Fitting a Helical Minibinder to a DjlA N-Terminal Domain

A binding site that mixes oily and charged side chains poses a chemical problem: the binder must cover the nonpolar surface without stranding polar groups away from water or a partner. The target here, a co-chaperone DjlA N-terminal domain-containing protein from Gammaproteobacteria, presents such a site to a 68-residue minibinder. All the structures and binding effects that follow, however plausible, are computed and not measured.

Target sequence: MIASSLKSILKIFDERPSSDKEVQDLFNETVLMTLSRATSVDSNIHPVEVGIARQIVEELTGQDVTDRDIRVASSSAIYEVGSLSRYLNAVSSSLSLDRKLELVNGLAKVINADERITEREVFFFNMVVSDLNLRASDLCGLSQTQSF

Starting binder sequence: SDEEAAELKSLLRQALKLSEKKGYPKEDIEKVRSLVKRITKMLDDPGSDPEDIAKDVDSVMLIILENN

A model of the two together, with the target as the first chain:
């Protein structure tokens, strides 16, 4: 987990991904970072959101992930909102539109997990959309394929 | 594991080279160098706390993000 985060940052800034596996590894890390952070955006870690985040991380990445892995990732200094925003903006050019929409759809499910959406969660969602350079037309496509 | 430790050491060396190649401020390059040395020592010490290793690796990643 620690090595995977450093590897992803180095792929973005020192070399560019050159294979489908490298792009998949970047996507997997980005999913873990973003969905884990979503569980702690409003200062409290919500057990329901952690369980949903774990499930969605597994669905999108194919990796076995535990609730503990989500809690550990959500508390890392590198995943604090300012640092995560820089990472998302930097990784954006390496992710396809389809990958970005998968991530945003997964994020929406985590935020909606306990049927309560806070202002901090709305801000975080909009930050992710912006950092990934998604336009309104891109999100309209999401609403056609996914209930938000 | 020994494989995970070896991979992390390689990535840390790459991070230091990146900081030099990209011309980070001298104080940031020296901080990366110091962190790489400290992490490498902790990886070779079985008594090291993995949380301390993680915090130092986080510090390396933050320097990279802040300089890009």
């Amino acid at each position: 987990m620690i090595a995977s985060s450093l590897k992803s940052i180095l792929k973005i800034f020192d070399e560019r991904p050159s294979s489908d596996k490298e792009v998949q590894d970047l996507f997997n890390e980005t999913v873990l970072m973003t969905l884990s952070r979503a569980t702690s955006v409003d200062s409290n870690i919500h057990p329901v959101e952690v369980g949903i985040a774990r499930q969605i991380v597994e669905e999108l990445t194919g990796q076995d992930v535990t609730d503990r892995d989500i809690r550990v990732a959500s508390s890392s200094a590198i995943y604090e909102v300012g640092s995560l925003s820089r990472y998302l903006n930097a990784v954006s050019s390496s992710l396809s539109l389809d990958r970005k929409l998968e991530l945003v759809n997964g994020l929406a499910k985590v935020i909606n997990a306990d049927e309560r959406i806070t202002e901090r969660e709305v801000f975080f969602f909009n930050m992710v959309v912006s950092d990934l350079n998604l336009r309104a037309s891109d999100l309209c496509g999401l609403s056609q394929t996914q209930s938000f | 594991s020994d494989e995970e430790a070896a991979e992390l050491k390689s990535l840390l060396r790459q991070a230091l080279k990146l900081s030099e190649k990209k011309g980070y401020p001298k104080e940031d390059i020296e901080k990366v160098r110091s962190l790489v040395k400290r992490i490498t020592k902790m990886l070779d010490d079985p008594g090291s706390d993995p949380e301390d290793i993680a915090k130092d690796v986080d510090s390396v990643m933050l320097i990279i993000l802040e300089n890009n």

The binder uses its first and third helices. From the first, Leu11 lies against the target's Ala3, Leu6, Lys7 and Leu10, while Gln14 and Lys21 make polar contacts with the target's Asp14. From the third, Val57, Met61, Ile64 and Leu65 cover a nonpolar patch that includes the target's Ile2, Ile9, Phe13 and Ile78. Every replacement is made in the binder, on the best design so far.

Changing glutamate 7 to glutamine is predicted to leave binding to the target unchanged. Glu7, in the first helix, forms a salt bridge with the target's Lys7, whereas the neutral amide only grazes that lysine and Ala3. The ion pair seems to be worth little, as is common where water competes for both charges. The starting design is kept.

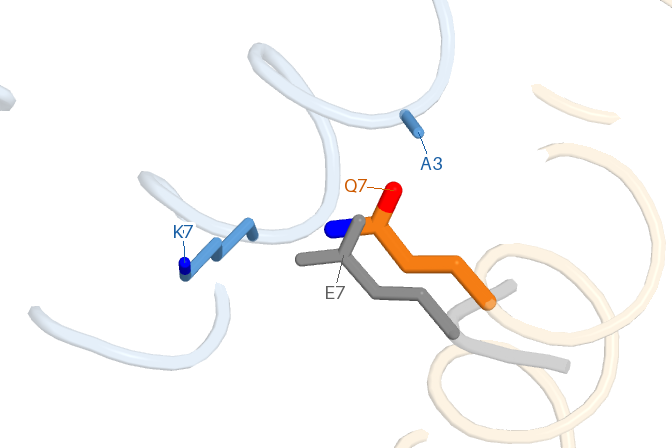
Glutamate 7 to glutamine near the target's Ala3 and Lys7, with the old side chain gray, the new one orange and target residues blue. Throughout, dashed lines are the polar contacts of just the one model drawn; the discussion ignores those that don't recur across predictions.

The likely effect of aspartate 58 to leucine is that binding gets weaker. Asp58, in the third helix, makes only glancing contact with the target's Ser76, Ala77 and Ile78. Leucine rests against the target's Ile2 and Ile78, and the binder's Leu8 gains contact with the target's Ala3. Added nonpolar contact is not enough, perhaps because a polar group is better suited to the neighborhood of the serine.

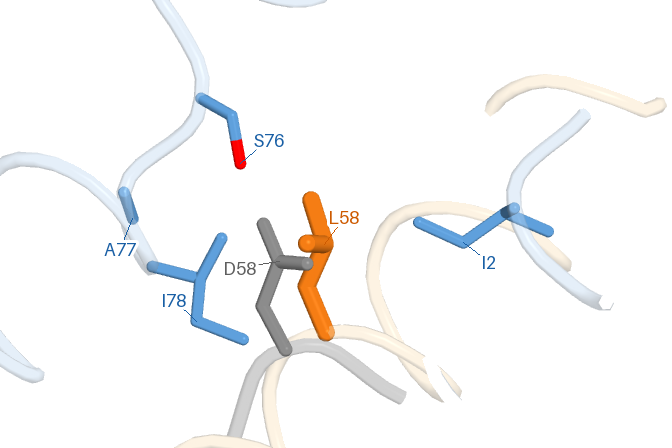
Aspartate 58 to leucine, with the target's Ile2, Ser76, Ala77 and Ile78.

The mutant combining leucine 11 to phenylalanine with leucine 65 to threonine looks, in the model, like a worse binder than the best design so far. Phe11 keeps most of the leucine's partners but loses the target's Ala3. The smaller, more polar Thr65 gives up the target's Ile9, Phe13 and Tyr87, lying instead against Ile78, Ser83 and Arg86, and the binder's residue 66 gains a backbone hydrogen bond to that arginine. Lost nonpolar cover is a plausible cause, but this mutant alone cannot separate the two replacements.

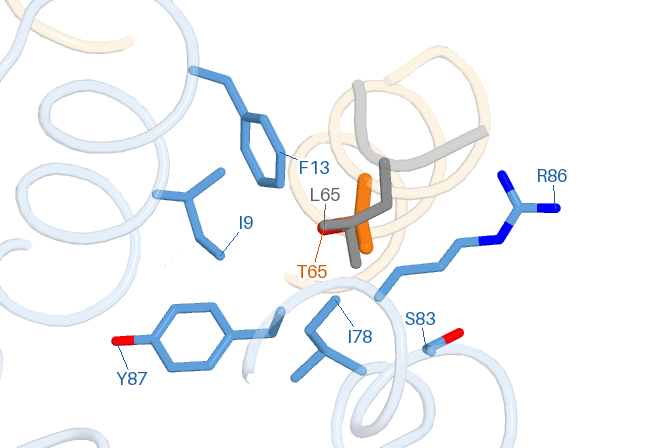
Leucine 65 to threonine, with the target's Ile9, Phe13, Ile78, Ser83, Arg86 and Tyr87.

With leucine 11 changed to glutamate, the binder is likely on par with the best design so far. Glutamate still lies along the target's Leu6, Lys7 and Leu10, losing only Ala3. Its methylene groups may stand in for leucine while its charge stays in water. Leu11 is retained.

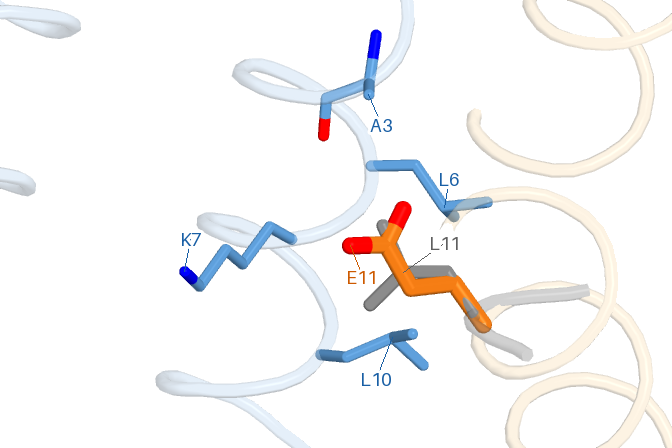
Leucine 11 to glutamate, with the target's Ala3, Leu6, Lys7 and Leu10.

The valine 57 to isoleucine mutant is computed to bind as strongly as the best design so far. Both branched side chains meet the target's Ile2 and Leu6 from the third helix. Neither the extra carbon nor a new contact between the binder's Leu8 and the target's Ala3 brings a discernible benefit, so valine stays.

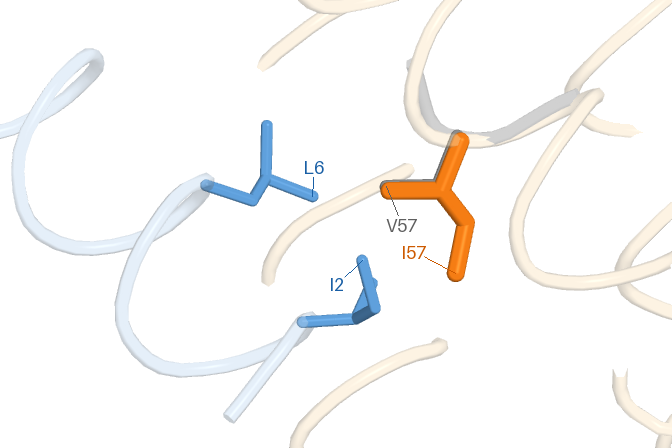
Valine 57 to isoleucine, with the target's Ile2 and Leu6.

Changing alanine 15 to tyrosine is predicted to weaken binding greatly. Ala15, in the first helix, just brushes the target's Leu10. With tyrosine there, the complex cannot be modelled with confidence, so no new contacts can be described. A reasonable inference is that the gap accommodates a methyl group but not an aromatic ring.

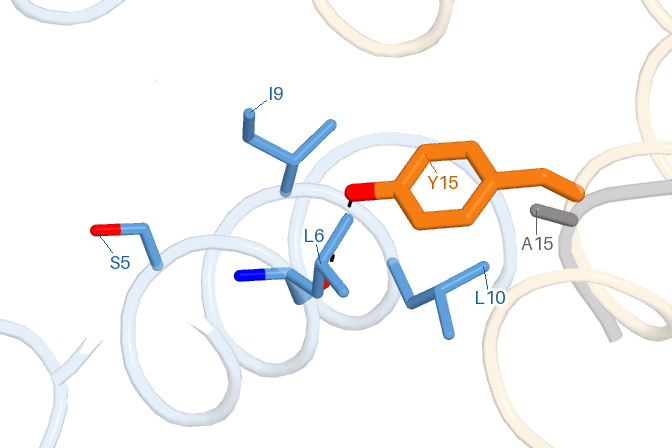
Alanine 15 to tyrosine, with the target's Ser5, Leu6, Ile9 and Leu10.

The likely effect of aspartate 58 to glutamate is that binding gets stronger. Longer by one methylene group, Glu58 lies against the target's Ile2 and Ile78 and hydrogen bonds to its Ser76. The binder's Met61 and Leu62 also gain contact with the target's Ile2 and Ala77, respectively. Leucine at position 58 reaches the same isoleucines but fares worse, which suggests that the position needs both reach and a polar tip. This mutant becomes the best design so far.

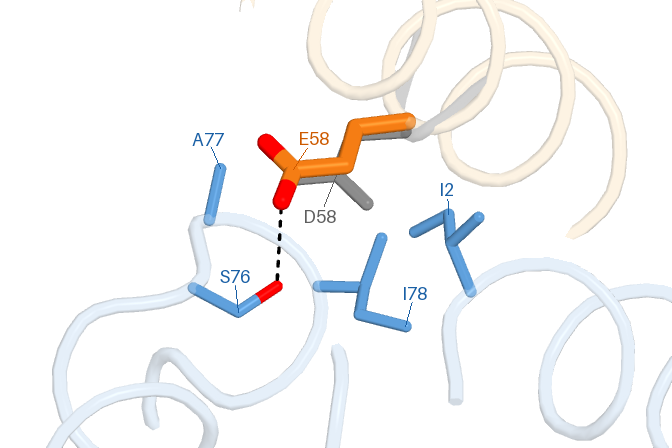
Aspartate 58 to glutamate, with the target's Ile2, Ser76, Ala77 and Ile78.

The glutamine 14 to asparagine mutant looks like neither a better nor a worse binder in the prediction. Gln14 rests against the target's Leu10 and hydrogen bonds to its Asp14, while the shorter amide hardly reaches either. The binder's Glu58 also slips off the target's Ile2. These contacts appear dispensable, although Gln14 is kept.

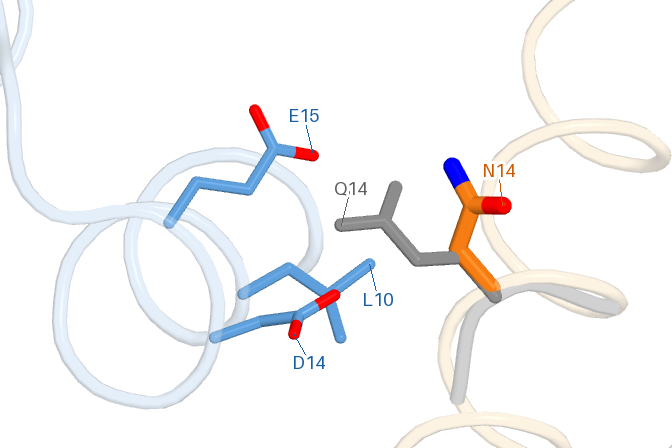
Glutamine 14 to asparagine, with the target's Leu10, Asp14 and Glu15.

With leucine 65 changed to asparagine, the binder is likely poorer than the best design so far. Leu65 sits among the target's Ile9, Phe13 and Tyr87. Asparagine abandons them, touching Ile78 and hydrogen bonding to the backbone of Ser83, and the binder's Glu58 again loses the target's Ile2. The hydrogen bond apparently cannot repay the loss of nonpolar packing.

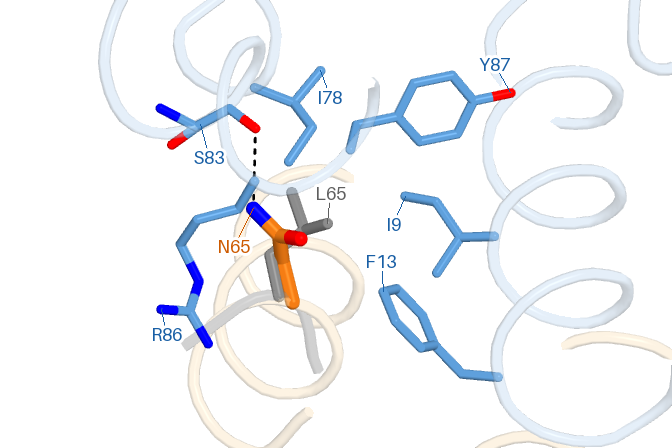
Leucine 65 to asparagine, with the target's Ile9, Phe13, Ile78, Ser83, Arg86 and Tyr87.

The alanine 54 to glycine mutant is expected to bind as strongly as the best design so far. Either residue in this third-helix position only skims the target's Ile2. The binder's Leu62 loses the target's Ala77, without evident cost. The methyl group seems to contribute little, and alanine remains in place.

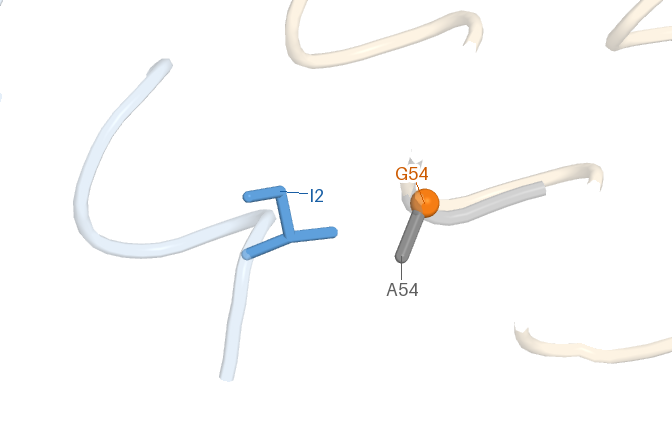
Alanine 54 to glycine, with the target's Ile2.

Changing leucine 11 to phenylalanine, now by itself, is predicted to leave binding unchanged and is not adopted. The ring meets the target's Leu6, Lys7 and Leu10 but not Ala3, and the binder's Glu7 loses its salt bridge. Position 11 thus tolerates quite different side chains. The result points to Thr65 as the liability in the earlier double mutant, although that design lacked Glu58.

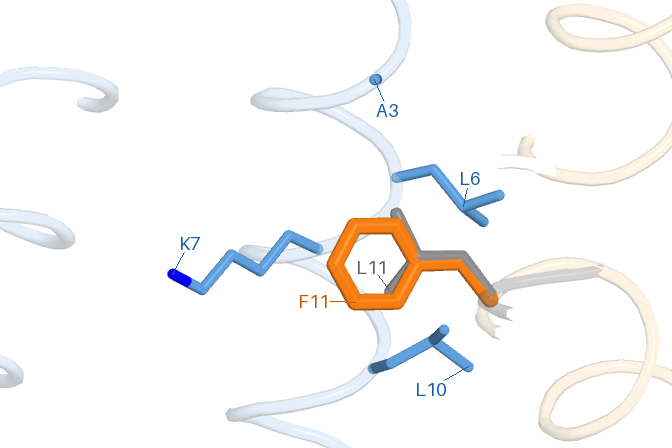
Leucine 11 to phenylalanine, with the target's Ala3, Leu6, Lys7 and Leu10.

The likely effect of leucine 62 to tyrosine together with isoleucine 64 to leucine is that binding gets weaker. Tyr62 keeps contact with the target's Ile78 and trades packing against Ala77 for a hydrogen bond to its backbone. Leu64 keeps the target's Ile9 but shifts from Phe13 to Leu10. Meanwhile the binder's Glu58 loses its hydrogen bond to the target's Ser76. That loss or the reduced cover of Phe13 could matter, and neither replacement can be singled out.

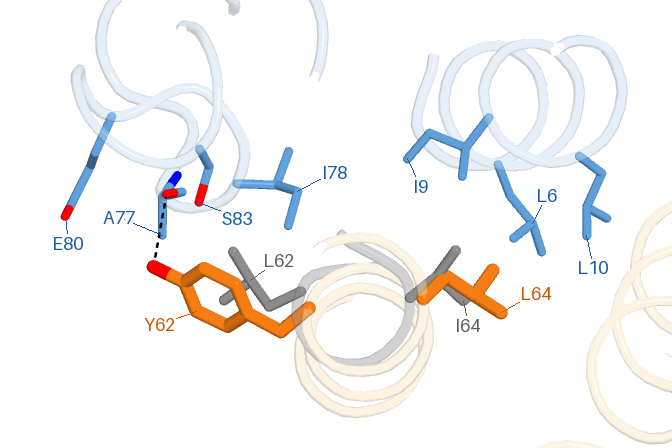
Leucine 62 to tyrosine and isoleucine 64 to leucine, with the target's Leu6, Ile9, Leu10, Ala77, Ile78, Glu80 and Ser83.

The leucine 65 to alanine mutant looks, by prediction, like a far worse binder than the best design so far. Where leucine fills the space between the target's Ile9, Phe13 and Tyr87, alanine scarcely reaches Phe13 and Arg86. The binder's Glu58 also shifts from the target's Ile2 toward Ser76. Since alanine is nonpolar too, the position probably needs bulk as well as hydrophobicity.

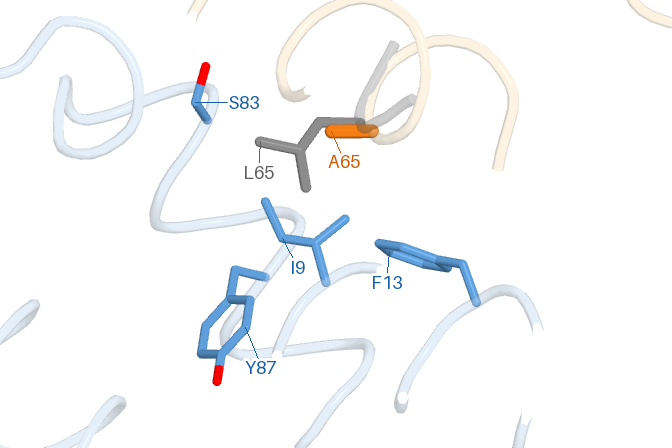
Leucine 65 to alanine, with the target's Ile9, Phe13, Ser83 and Tyr87.

With methionine 61 changed to tyrosine, the binder is likely better than the best design so far. Met61 touches the target's Ile2, Ser5, Leu6, Ile9 and Ile78, whereas tyrosine keeps only Ser5, Ile9 and Ile78. The binder's Leu11, Leu12 and Leu62 also lose the target's Ala3, Leu6 and Ala77, respectively. The contacts do not explain the gain, though a broad, rigid ring may fit this surface better than a flexible chain. Tyr61 is carried forward alongside Glu58.

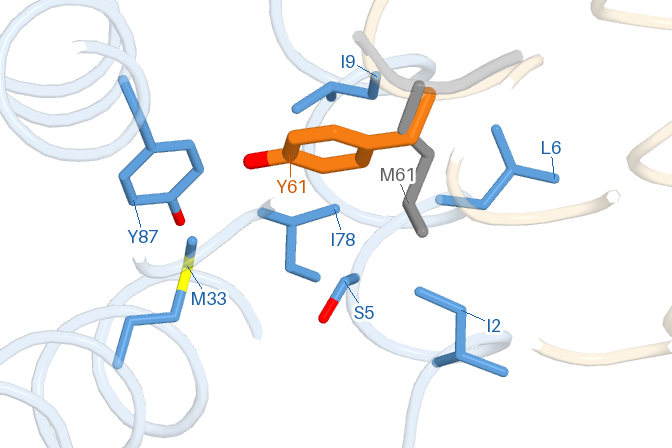
Methionine 61 to tyrosine, with the target's Ile2, Ser5, Leu6, Ile9, Met33, Ile78 and Tyr87.

The alanine 54 to valine mutant is computed to bind as strongly as the best design so far. Valine, like alanine, only grazes the target's Ile2, while the binder's Leu11 regains the target's Ala3. With smaller and larger residues both tolerated, position 54 appears peripheral, and alanine stays.

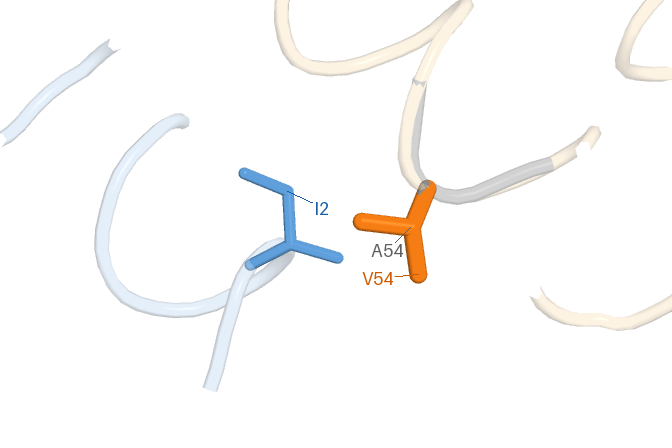
Alanine 54 to valine, with the target's Ile2.

Changing leucine 65 to valine is predicted to weaken binding greatly. In the Tyr61 design, Leu65 contacts the target's Phe13, Ser83 and Arg86; valine meets Ile9 and Arg86 but misses Phe13. The binder's Val57 and Leu62 also lose the target's Leu6 and Ile78, respectively. Threonine, asparagine, alanine and valine all lose firm contact with Phe13, suggesting that leucine's length and nonpolar tip are both needed.

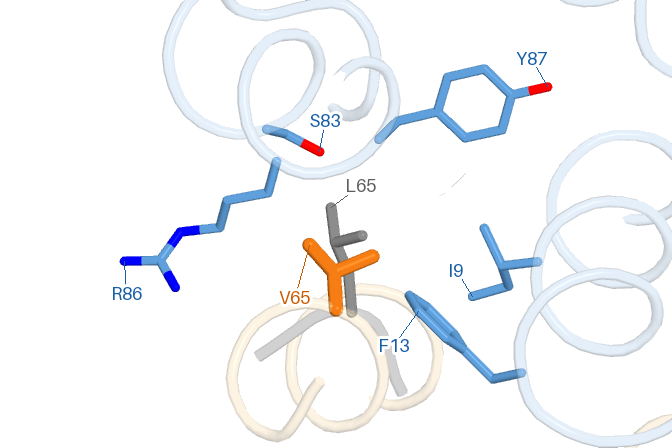
Leucine 65 to valine, with the target's Ile9, Phe13, Ser83, Arg86 and Tyr87.

The likely effect of tyrosine 61 to leucine is that binding gets much weaker. Leucine keeps the tyrosine's partners and adds the target's Ile2 and Leu6, much as methionine did. Nearby, the binder's Leu12 gains the target's Leu6 as Val57 loses it, and the binder's Leu65 moves from the target's Phe13 to Ile9. Touching more residues is no guarantee of a better fit. The ring may help by holding the helix where Leu65 can reach Phe13, although Met61 also allows that contact.

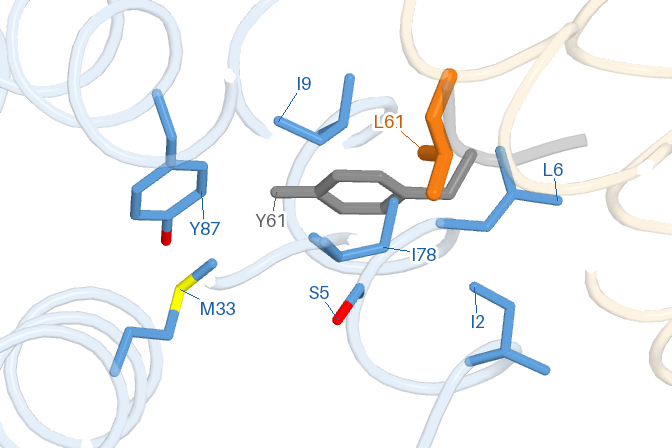
Tyrosine 61 to leucine, with the target's Ile2, Ser5, Leu6, Ile9, Met33, Ile78 and Tyr87.

The mutant combining glutamate 7 to aspartate with glutamate 66 to tyrosine looks, in the model, like a better binder than the best design so far. Asp7 loses the salt bridge to the target's Lys7 and makes no stable contact. Near the end of the third helix, Glu66 only brushes the target's Arg86, but Tyr66 lies against Arg86 and Ser83 and hydrogen bonds to the serine's side chain and backbone. The binder's Leu65 also regains the target's Tyr87. These contacts make tyrosine the more plausible source of the gain, but neither replacement is tested alone. Both are kept.

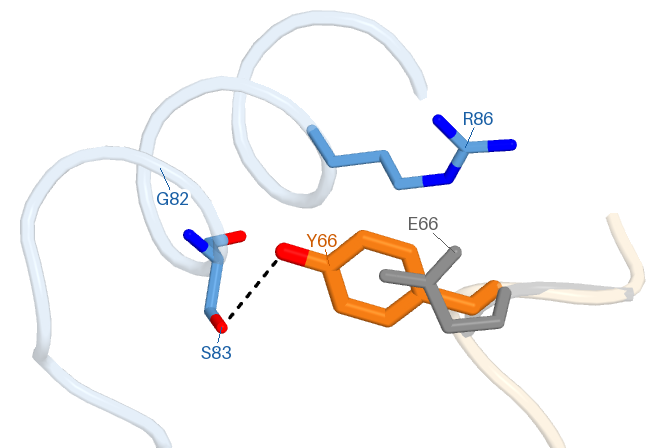
Glutamate 66 to tyrosine, with the target's Gly82, Ser83 and Arg86.

The best design overall therefore carries Asp7, Glu58, Tyr61 and Tyr66. It is predicted to bind far better than the starting design, and its interface is modelled with confidence.

Final binder sequence: SDEEAADLKSLLRQALKLSEKKGYPKEDIEKVRSLVKRITKMLDDPGSDPEDIAKDVESVYLIILYNN

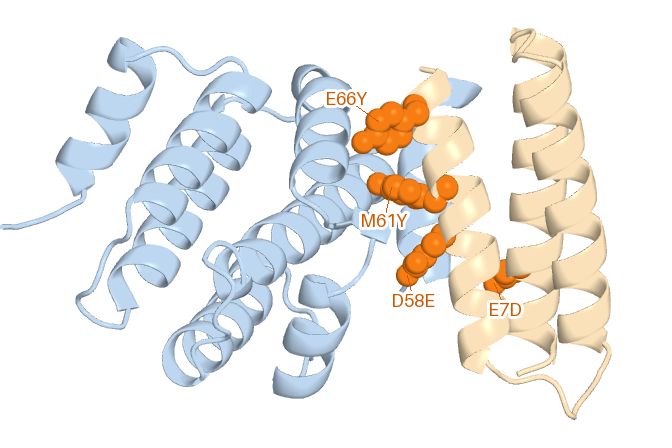
The whole final complex, with the target pale blue, the binder pale orange and the side chains that differ from the start as orange spheres.

For this target, the predictions favor an interface carried mainly by the binder's third helix. They favor leucine at position 65 against the target's Phe13, an aromatic side chain at 61 over the target's Ser5, Ile9 and Ile78, and glutamate at 58, long enough to meet the target's Ile78 and polar enough to bond to its Ser76. Tyrosine at 66, beside the target's Ser83 and Arg86, is favored too, though only seen together with Asp7. Binder positions 7, 11, 14, 54 and 57 tolerate the single replacements tried. The predictions argue against a bulky ring at 15, leucine at 58 or 61, smaller or polar residues at 65, and the pairing of Tyr62 with Leu64.